Substitutions at the interface of an antibody Fv with ribonuclease VapC

The starting design was an antibody Fv modelled against ribonuclease VapC, lying across several helices and their connecting loops. All structures and effects described here were predicted, and none was measured.

Target sequence: MIGVDTNVLVRVFVDEAPEQTSAALHLLSGLSQDNPAFVGTIVLIELAWVLKRSYGFDDNAILAAVDSLLESANIEIEHADMVQAAVSTAHEHGSDLADSLIALSAVAAGASKVVTFDKNAAKRIAGMELLA

Starting design: VH: QVQLQQSDAELVKPGASVKISCKASGYGKWGPYMHWVKQKPEQGLEWIGYIDYVYGDTKYNEKFKGKATLTADKSSSTAYMQLNSLTSEDSAVYFCKMGFVVYWGQGTTLTVSS VL: DIVMTQSQKFMSTSLGNRVSVTCKASQNIDKRLAWFQQKPGQSPKTLIYSATNRSSGVPDRFTGSGSGTDFTLTINNVQSEDLAEYFCQQYDEATLTFGGGTKLEIK

A model of the two together, with the target as the first chain:
Amino acid sequence: MIGVDTNVLVRVFVDEAPEQTSAALHLLSGLSQDNPAFVGTIVLIELAWVLKRSYGFDDNAILAAVDSLLESANIEIEHADMVQAAVSTAHEHGSDLADSLIALSAVAAGASKVVTFDKNAAKRIAGMELLA
Amino acid sequence: QVQLQQSDAELVKPGASVKISCKASGYGKWGPYMHWVKQKPEQGLEWIGYIDYVYGDTKYNEKFKGKATLTADKSSSTAYMQLNSLTSEDSAVYFCKMGFVVYWGQGTTLTVSS
Amino acid sequence: DIVMTQSQKFMSTSLGNRVSVTCKASQNIDKRLAWFQQKPGQSPKTLIYSATNRSSGVPDRFTGSGSGTDFTLTINNVQSEDLAEYFCQQYDEATLTFGGGTKLEIK
């Protein structure tokens, strides 16, 4: 099992540096059940942020990228069931992946709610409430 | 090695439709966007739009809304651009471009008879 | 939309000279700029990505510089094979836009 950093995944989805893209794709093609890749939740959040802020991906394109990782048999996602629920929820409601993960991770830890100043998050995401 | 192979040149009559294909190889399932770009003879490059393979979401340059329709077949890694109601102004070389920077198709020349 | 402007449509030079092609973005795009070379009858070929990084196999006489809104492609020791058109492209957004191009002629 090998860990995969955010910048490796960026090279998979963004063809900026062709040699690095080739290396990242080669890494992914060589994965197996005996030698899977691990992708942490922190890496996914950083990936989503980089794709949006540095490359102008819209929310659906970011969800598509994460969903592709989830669908890979030889990529192990930290808290994969939670991440999959967050992607599905965000896609269904047109909301941000990070906000969905915040809400779901808080519920998984036993929180009764998540408070926020973000009016859209409070409106769209179950378990989030506006802090007035 | 990533390669983009476009369909052959087309000669069509005004008012017809044409469908140009672009097959990606070497990127596997990971190619997120396929862009389409128009180049008229001795003119610059003009972005038409993109499609993603996962959800089939599209975005168009406003100039090409109603003119171009982008589709994709995820299982064959092939993207398509249909151009409708062709006129002589649509005569150009059309490129597919995967991602942002590196990968260009060889171009498909469209000639609309006058 | 981010407008990319190449103010020089044509440039003429001699073998061995140094030439600079400029590109200006209508807003700050950081270093999210690429330079392409297109020879007659060919598809574009990437020379520079991230404003300053040469793509694989590109001669070191091609250099890119700039960030923010003002960018330059410099060709040192111009060779006969450098007869081409040069485009800039921003990729700070998924909605790609291109400069109008600069044709380099060699006397």
């Amino acid at each position: 099992m090998i860990g995969v950093d955010t910048n490796v995944l960026v090279r998979v989805f963004v063809d900026e540096a062709p040699e690095q893209t080739s290396a990242a794709l080669h890494l992914l093609s060589g994965l197996s059940q005996d030698n899977p890749a691990f992708v942490g939740t922190i890496v996914l959040i950083e990936l989503a942020w980089v794709l949006k802020r540095s490359y102008g991906f819209d929310d659906n394109a970011i969800l598509a990228a994460v969903d592709s990782l989830l669908e890979s048999a030889n990529i192990e996602i930290e808290h994969a069931d939670m991440v999959q629920a967050a992607v599905s929820t965000a896609h269904e409601h047109g909301s941000d992946l990070a906000d969905s993960l915040i809400a779901l991770s808080a519920v998984a830890a036993g929180a009764s709610k998540v408070v926020t100043f973000d009016k859209n998050a409070a409106k769209r995401i179950a378990g989030m409430e506006l802090l007035a | 090695q990533v390669q983009l192979q476009q369909s052959d040149a087309e000669l069509v009559k005004p008012g017809a439709s044409v469908k140009i294909s672009c097959k990606a190889s070497g990127y596997g399932k990971w190619g997120p966007y396929m862009h389409w770009v128009k180049q008229k003879p001795e003119q610059g490059l003009e972005w038409i739009g993109y499609i993603d393979y996962v959800y089939g979401d599209t975005k168009y340059n406003e100039k090409f809304k109603g003119k171009a329709t982008l589709t994709a077949d995820k299982s064959s890694s092939t993207a398509y651009m249909q151009l409708n109601s062709l006129t002589s102004e649509d005569s150009a070389v059309y490129f597919c471009k995967m991602g942002f920077v590196v990968y260009w198709g060889q171009g498909t020349t469209l000639t609309v008879s006058s | 939309d981010i407008v990319m402007t190449q103010s020089q449509k044509f440039m003429s030079t001699s073998l061995g000279n140094r030439v600079s092609v400029t590109c200006k973005a209508s807003q700050n795009i950081d270093k999210r700029l690429a330079w392409f070379q297109q020879k007659p009858g060919q598809s574009p070929k990437t020379l520079i990505y991230s404003a300053t990084n040469r793509s694989s196999g590109v001669p070191d006489r091609f250099t890119g510089s700039g960030s923010g809104t003002d960018f330059t492609l410099t060709i040192n020791n111009v060779q006969s094979e450098d007869l081409a058109e040069y485009f800039c492209q921003q990729y700070d957004e998924a909605t790609l836009t291109f400069g109008g191009g600069t044709k380099l002629e060699i006397k």

Numbering is sequential along each chain and follows no antibody scheme. Binder residues are labelled heavy or light, and all others belong to the target.

Heavy W30 sat in a largely hydrophobic patch that included V12, L25, L28, L69 and I75. The backbone of heavy residues 100 to 102, in CDR-H3, hydrogen-bonded to D15, while CDR-H2 lay along the helix bearing N60, A64 and D67. The light chain met E16, A17, E19, S54 and target Y55. This design was the first reference, meaning the best design so far. Each variant was built on the current reference, and its substitutions were kept only where stated.

1. Light S56G removed a CDR-L2 side chain that touched and hydrogen-bonded to E19. Against the reference, it was predicted to tie on binding. The glycine bonded to E19 through its backbone, which probably made the hydroxyl dispensable.

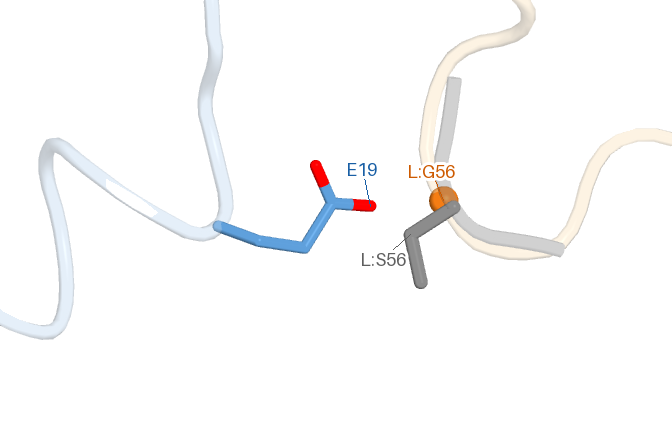
Light S56G beside target E19, with the old side chain in gray, the new in orange and target residues in blue. Dashes in these pictures mark polar contacts in a single prediction; the text goes by what most predictions agree on, which may be fewer bonds.

2. Heavy Y55F, heavy D57E and light Y49E came together. Heavy Y55 had bonded to D67 and rested on L63, A64 and H91, heavy D57 had bonded to N60, and light Y49 had covered E16 and A17. The combination appeared severely detrimental to predicted binding. The complex could not be modelled reliably, so no contacts explained the loss, although a glutamate near E16 might have been repelled.

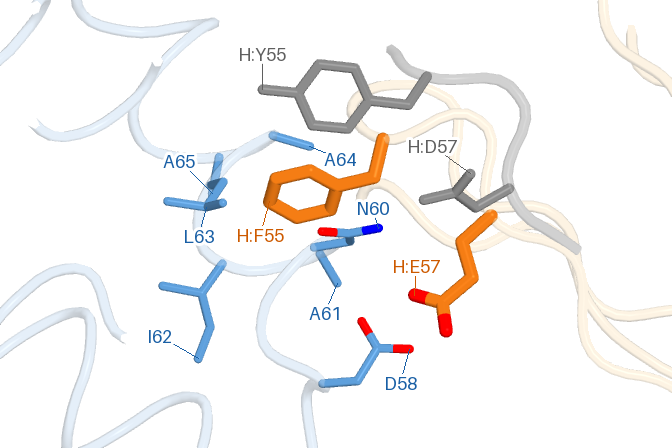
Heavy Y55F and D57E, laid onto the reference pose, near target N60, L63 and A64.

3. Heavy V102L lengthened a CDR-H3 residue that touched D15 and P18 and bonded to D15 through its backbone. The computed verdict was an improved binder, which became the reference. Leucine kept the same partners and heavy Y55 lost its bond to D67, so the contacts did not explain the gain.

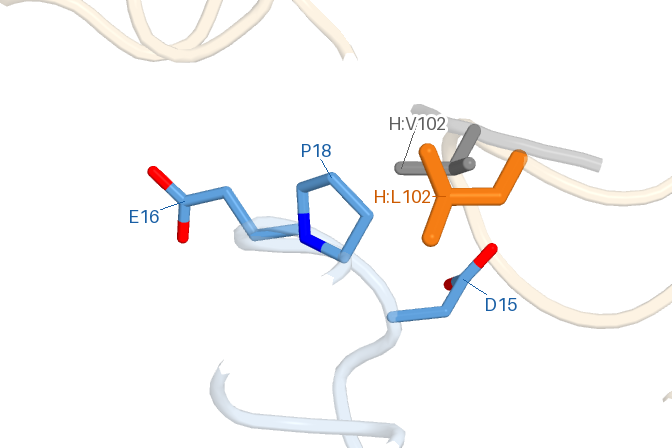
Heavy V102L beside target D15, E16 and P18.

4. Heavy L102R replaced that leucine, which lay against D15 and P18, with a long cationic side chain. With this substitution, predicted affinity fell sharply. Arginine touched only P18, and light S56 lost its bond to E19. Despite the acidic surroundings, losing the backbone bond to D15 probably outweighed any charge attraction.

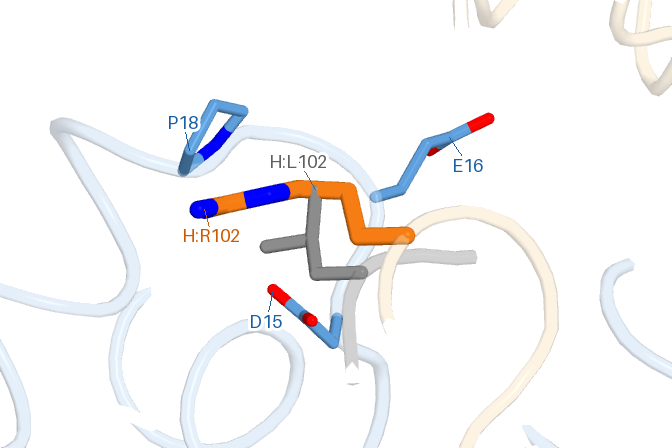
Heavy L102R beside target D15, E16 and P18.

5. Heavy G99N added a side chain where CDR-H3 only grazed D15. The variant's modelled binding paralleled that of the reference. Asparagine bonded to the F13 backbone, heavy Y33 to the D58 backbone and heavy Y55 to D67, yet these additions brought no evident advantage.

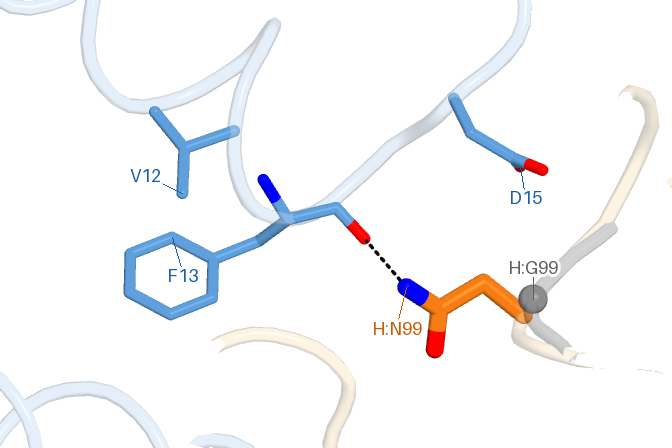
Heavy G99N beside target V12, F13 and D15.

6. Heavy Y33F was combined with light E93S and A94M. The CDR-H1 tyrosine had rested on F57 and A61, while both CDR-L3 residues had scarcely reached target Y55 and G56. The variant was predicted to hold the target far more tightly and became the reference. Phenylalanine stayed on F57, serine remained peripheral, and methionine reached F57, D58 and A61; heavy V54 and heavy Y55 also gained contact with D67. Added nonpolar packing by methionine was a plausible cause, but the substitutions were not separated.

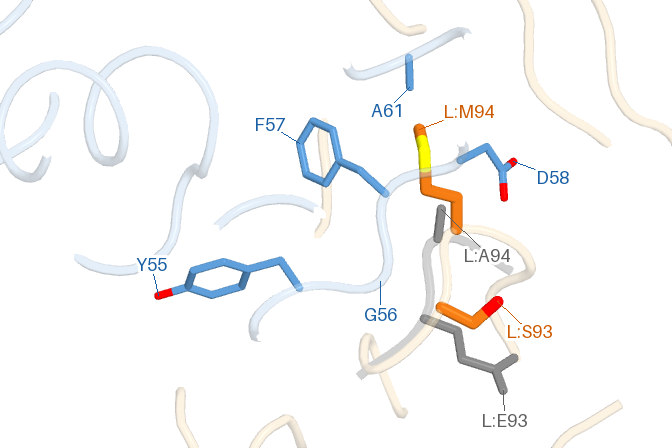
Light A94M and E93S near target Y55, G56, F57, D58 and A61.

7. Heavy V101R altered a CDR-H3 residue whose backbone bonded to D15. Against the reference, it lost heavily on predicted binding. Arginine formed a salt bridge with D15 and bonded to that residue's backbone, but the original bond disappeared. The ion pair was apparently a poor replacement for the loop's main-chain grip.

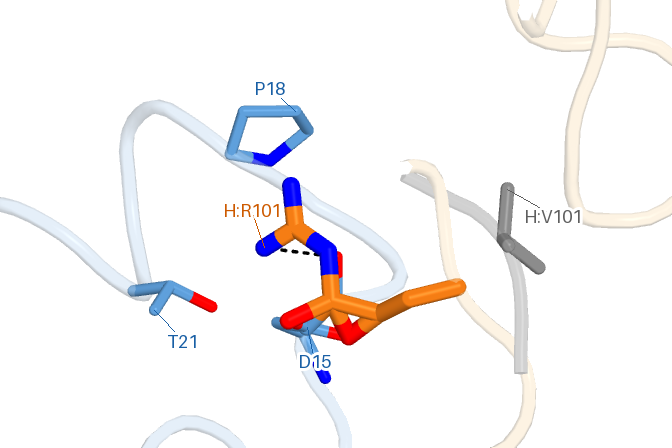
Heavy V101R beside target D15, P18 and T21.

8. Heavy W30V, G99S and L102F changed the tryptophan in the hydrophobic patch, the glycine near D15 and the leucine on D15 and P18. Together they appeared strongly detrimental to modelled binding. Serine bonded to the F13 backbone and phenylalanine kept the leucine's contacts, but valine reached only V12 and L28. Vacating much of the patch was the likeliest cause, though it was not tested alone.

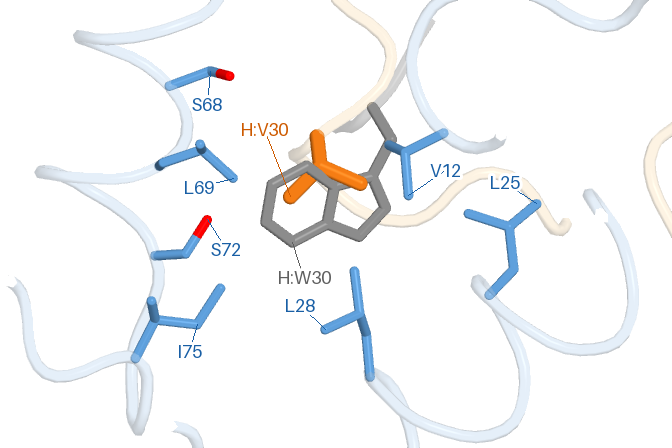
Heavy W30V among target V12, L25, L28, S68, L69, S72 and I75.

9. Heavy L102N put an amide in place of the leucine against D15 and P18. The computed verdict was an equivalent binder. Asparagine gave up that packing but bonded to the backbones of D15 and E16, perhaps in compensation. Unlike arginine here, it preserved its own backbone bond to D15.

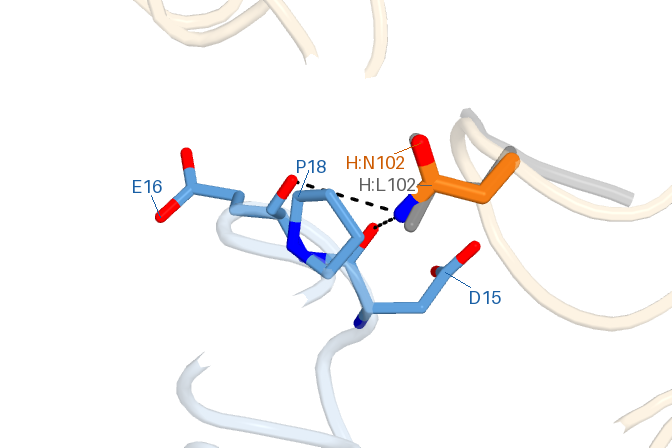
Heavy L102N beside target D15, E16 and P18.

10. Light Y49R replaced a framework ring lying over E16, A17 and P18. With this substitution, predicted affinity held. Arginine still touched P18 and bonded to the E16 backbone, which may have offset the loss of the ring.

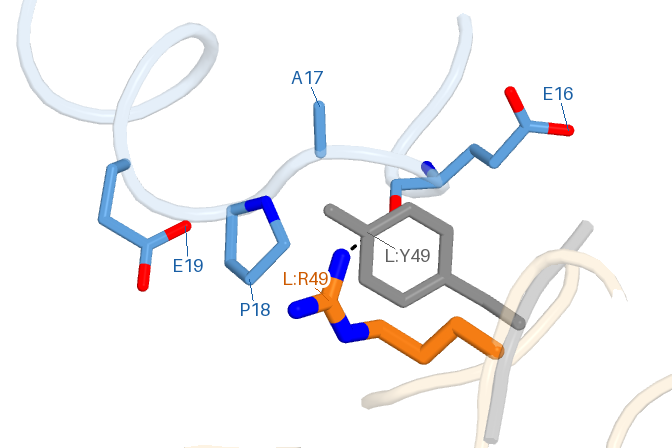
Light Y49R beside target E16, A17, P18 and E19.

11. Heavy F100N and L102N were combined with light D92S. The phenylalanine had lain against target Y55 and F57 and the leucine against D15 and P18, while the aspartate had brushed target Y55 and G56. Modelled binding paralleled that of the reference. The aromatic packing vanished, but both asparagines kept their backbone bonds to D15, suggesting that these mattered more. New bonds elsewhere, including one between the backbones of light M94 and target G56, may also have compensated.

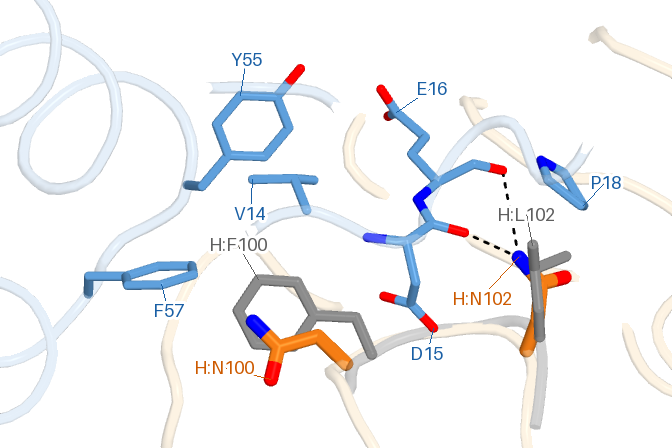
Heavy L102N and F100N near target D15, E16, P18, Y55 and F57.

12. Heavy Y27R replaced a CDR-H1 tyrosine that touched V12 and L25 and bonded to the V12 backbone. The variant was expected to hold the target about as tightly as the reference did. Arginine stayed on L25 and hydrogen-bonded to H26, apparently trading one partner for another.

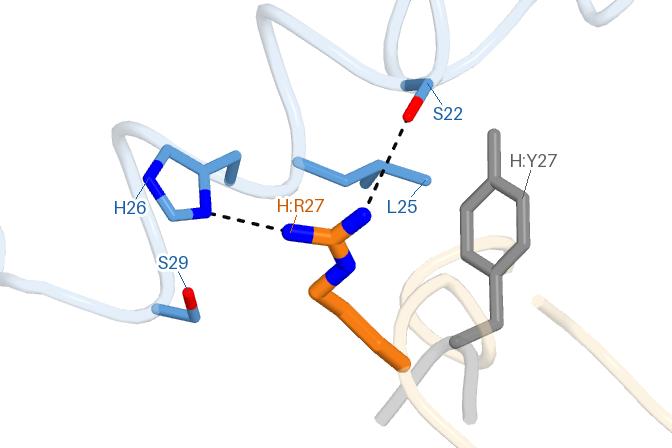
Heavy Y27R near target L25 and H26, with the reference binder laid onto the new pose.

13. Light M94N put a shorter, polar residue where methionine met F57, D58 and A61. Against the reference, it lost by a wide margin on predicted binding. Asparagine made only glancing contact, supporting the inference that this surface rewarded a long nonpolar side chain.

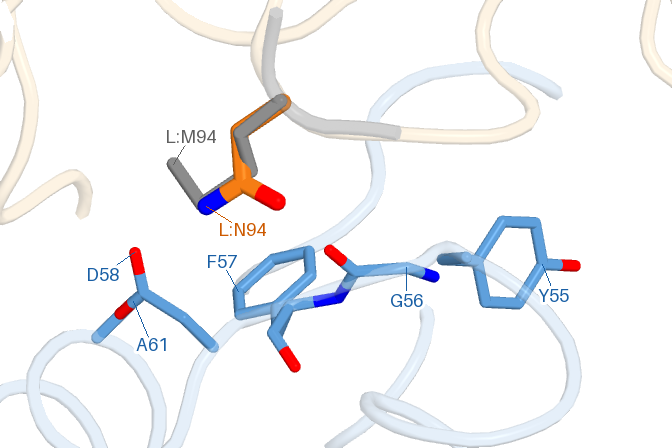
Light M94N near target Y55, G56, F57, D58 and A61.

14. Light Y49F removed the hydroxyl from the ring over E16, A17 and P18. It appeared inconsequential for modelled binding. Phenylalanine kept the same contacts, so the hydroxyl probably contributed little.

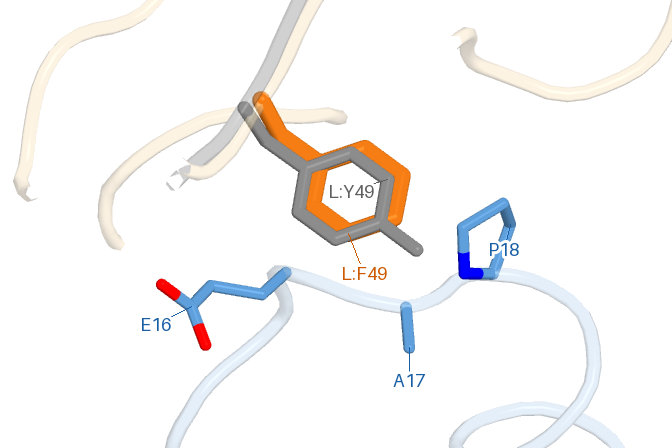
Light Y49F beside target E16, A17 and P18.

15. Heavy Y55N, D57G and F100R came together. The tyrosine had lain on L63, A64, D67 and H91, bonding to D67 and the L63 backbone; the aspartate had bonded to N60 and H91; and the phenylalanine had touched target Y55 and F57. The computed verdict was a greatly impaired binder. Asparagine retained only the D67 bond and glycine made no lasting contact, whereas arginine preserved the phenylalanine's partners. This pointed to the CDR-H2 substitutions without isolating either.

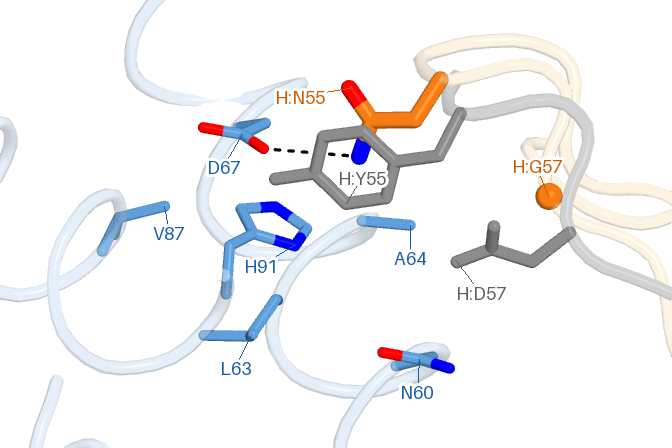
Heavy Y55N and D57G near target N60, L63, A64, D67 and H91.

16. Light S55L enlarged a CDR-L2 residue that just reached P18. With leucine in place, predicted affinity held. The contact remained marginal, suggesting that this position was too peripheral for the added bulk to matter.

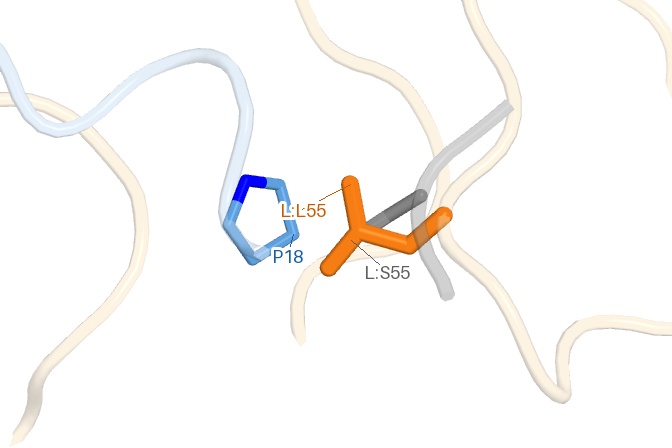
Light S55L beside target P18.

17. Heavy G99N, at the glycine grazing D15, was repeated on the reference from variant 6. This variant outperformed the reference in predicted binding and was kept. Asparagine again bonded to the F13 backbone, but now heavy N99 and heavy V101 also formed backbone-to-backbone bonds with D15, and the heavy Y103 backbone bonded to D15 too. This fuller network may explain the contrast with variant 5, and suggested that the substitution's value depended on the rest of the binder.

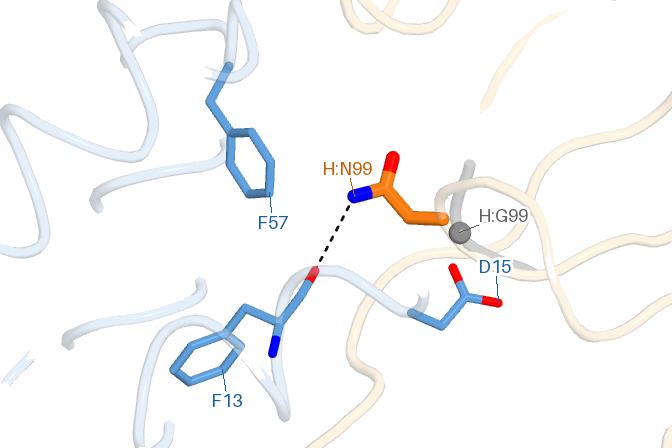
Heavy G99N beside target F13, D15 and F57.

Variant 17 was the best design overall, carrying heavy Y33F, G99N and V102L with light E93S and A94M. It was predicted to bind far better than the starting design, and its interface was modelled with confidence.

Final design: VH: QVQLQQSDAELVKPGASVKISCKASGYGKWGPFMHWVKQKPEQGLEWIGYIDYVYGDTKYNEKFKGKATLTADKSSSTAYMQLNSLTSEDSAVYFCKMNFVLYWGQGTTLTVSS VL: DIVMTQSQKFMSTSLGNRVSVTCKASQNIDKRLAWFQQKPGQSPKTLIYSATNRSSGVPDRFTGSGSGTDFTLTINNVQSEDLAEYFCQQYDSMTLTFGGGTKLEIK

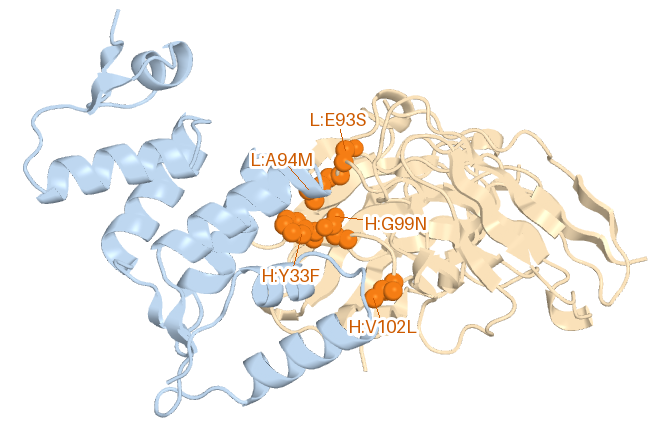
The final complex, with the target in pale blue, the binder in pale orange and side chains that differ from the start as orange spheres.

Taken together, the predictions favored a CDR-H3 whose backbone gripped target D15, aided in the final background by asparagine at heavy 99. Leucine or asparagine suited heavy 102, and valine served at heavy 101. They also favored long nonpolar reach at light 94, with methionine against F57 and A61. Less directly, from combined substitutions, they supported a large aromatic residue at heavy 30 in the hydrophobic patch, along with tyrosine at heavy 55 and aspartate at heavy 57 near D67, N60 and H91. Heavy 27 and light 49, 55 and 56 tolerated the changes made singly there, without gain. The predictions argued against shrinking the main packing residues, and against arginine at heavy 101 or 102, where an apparently complementary charge came at the cost of a backbone bond to D15.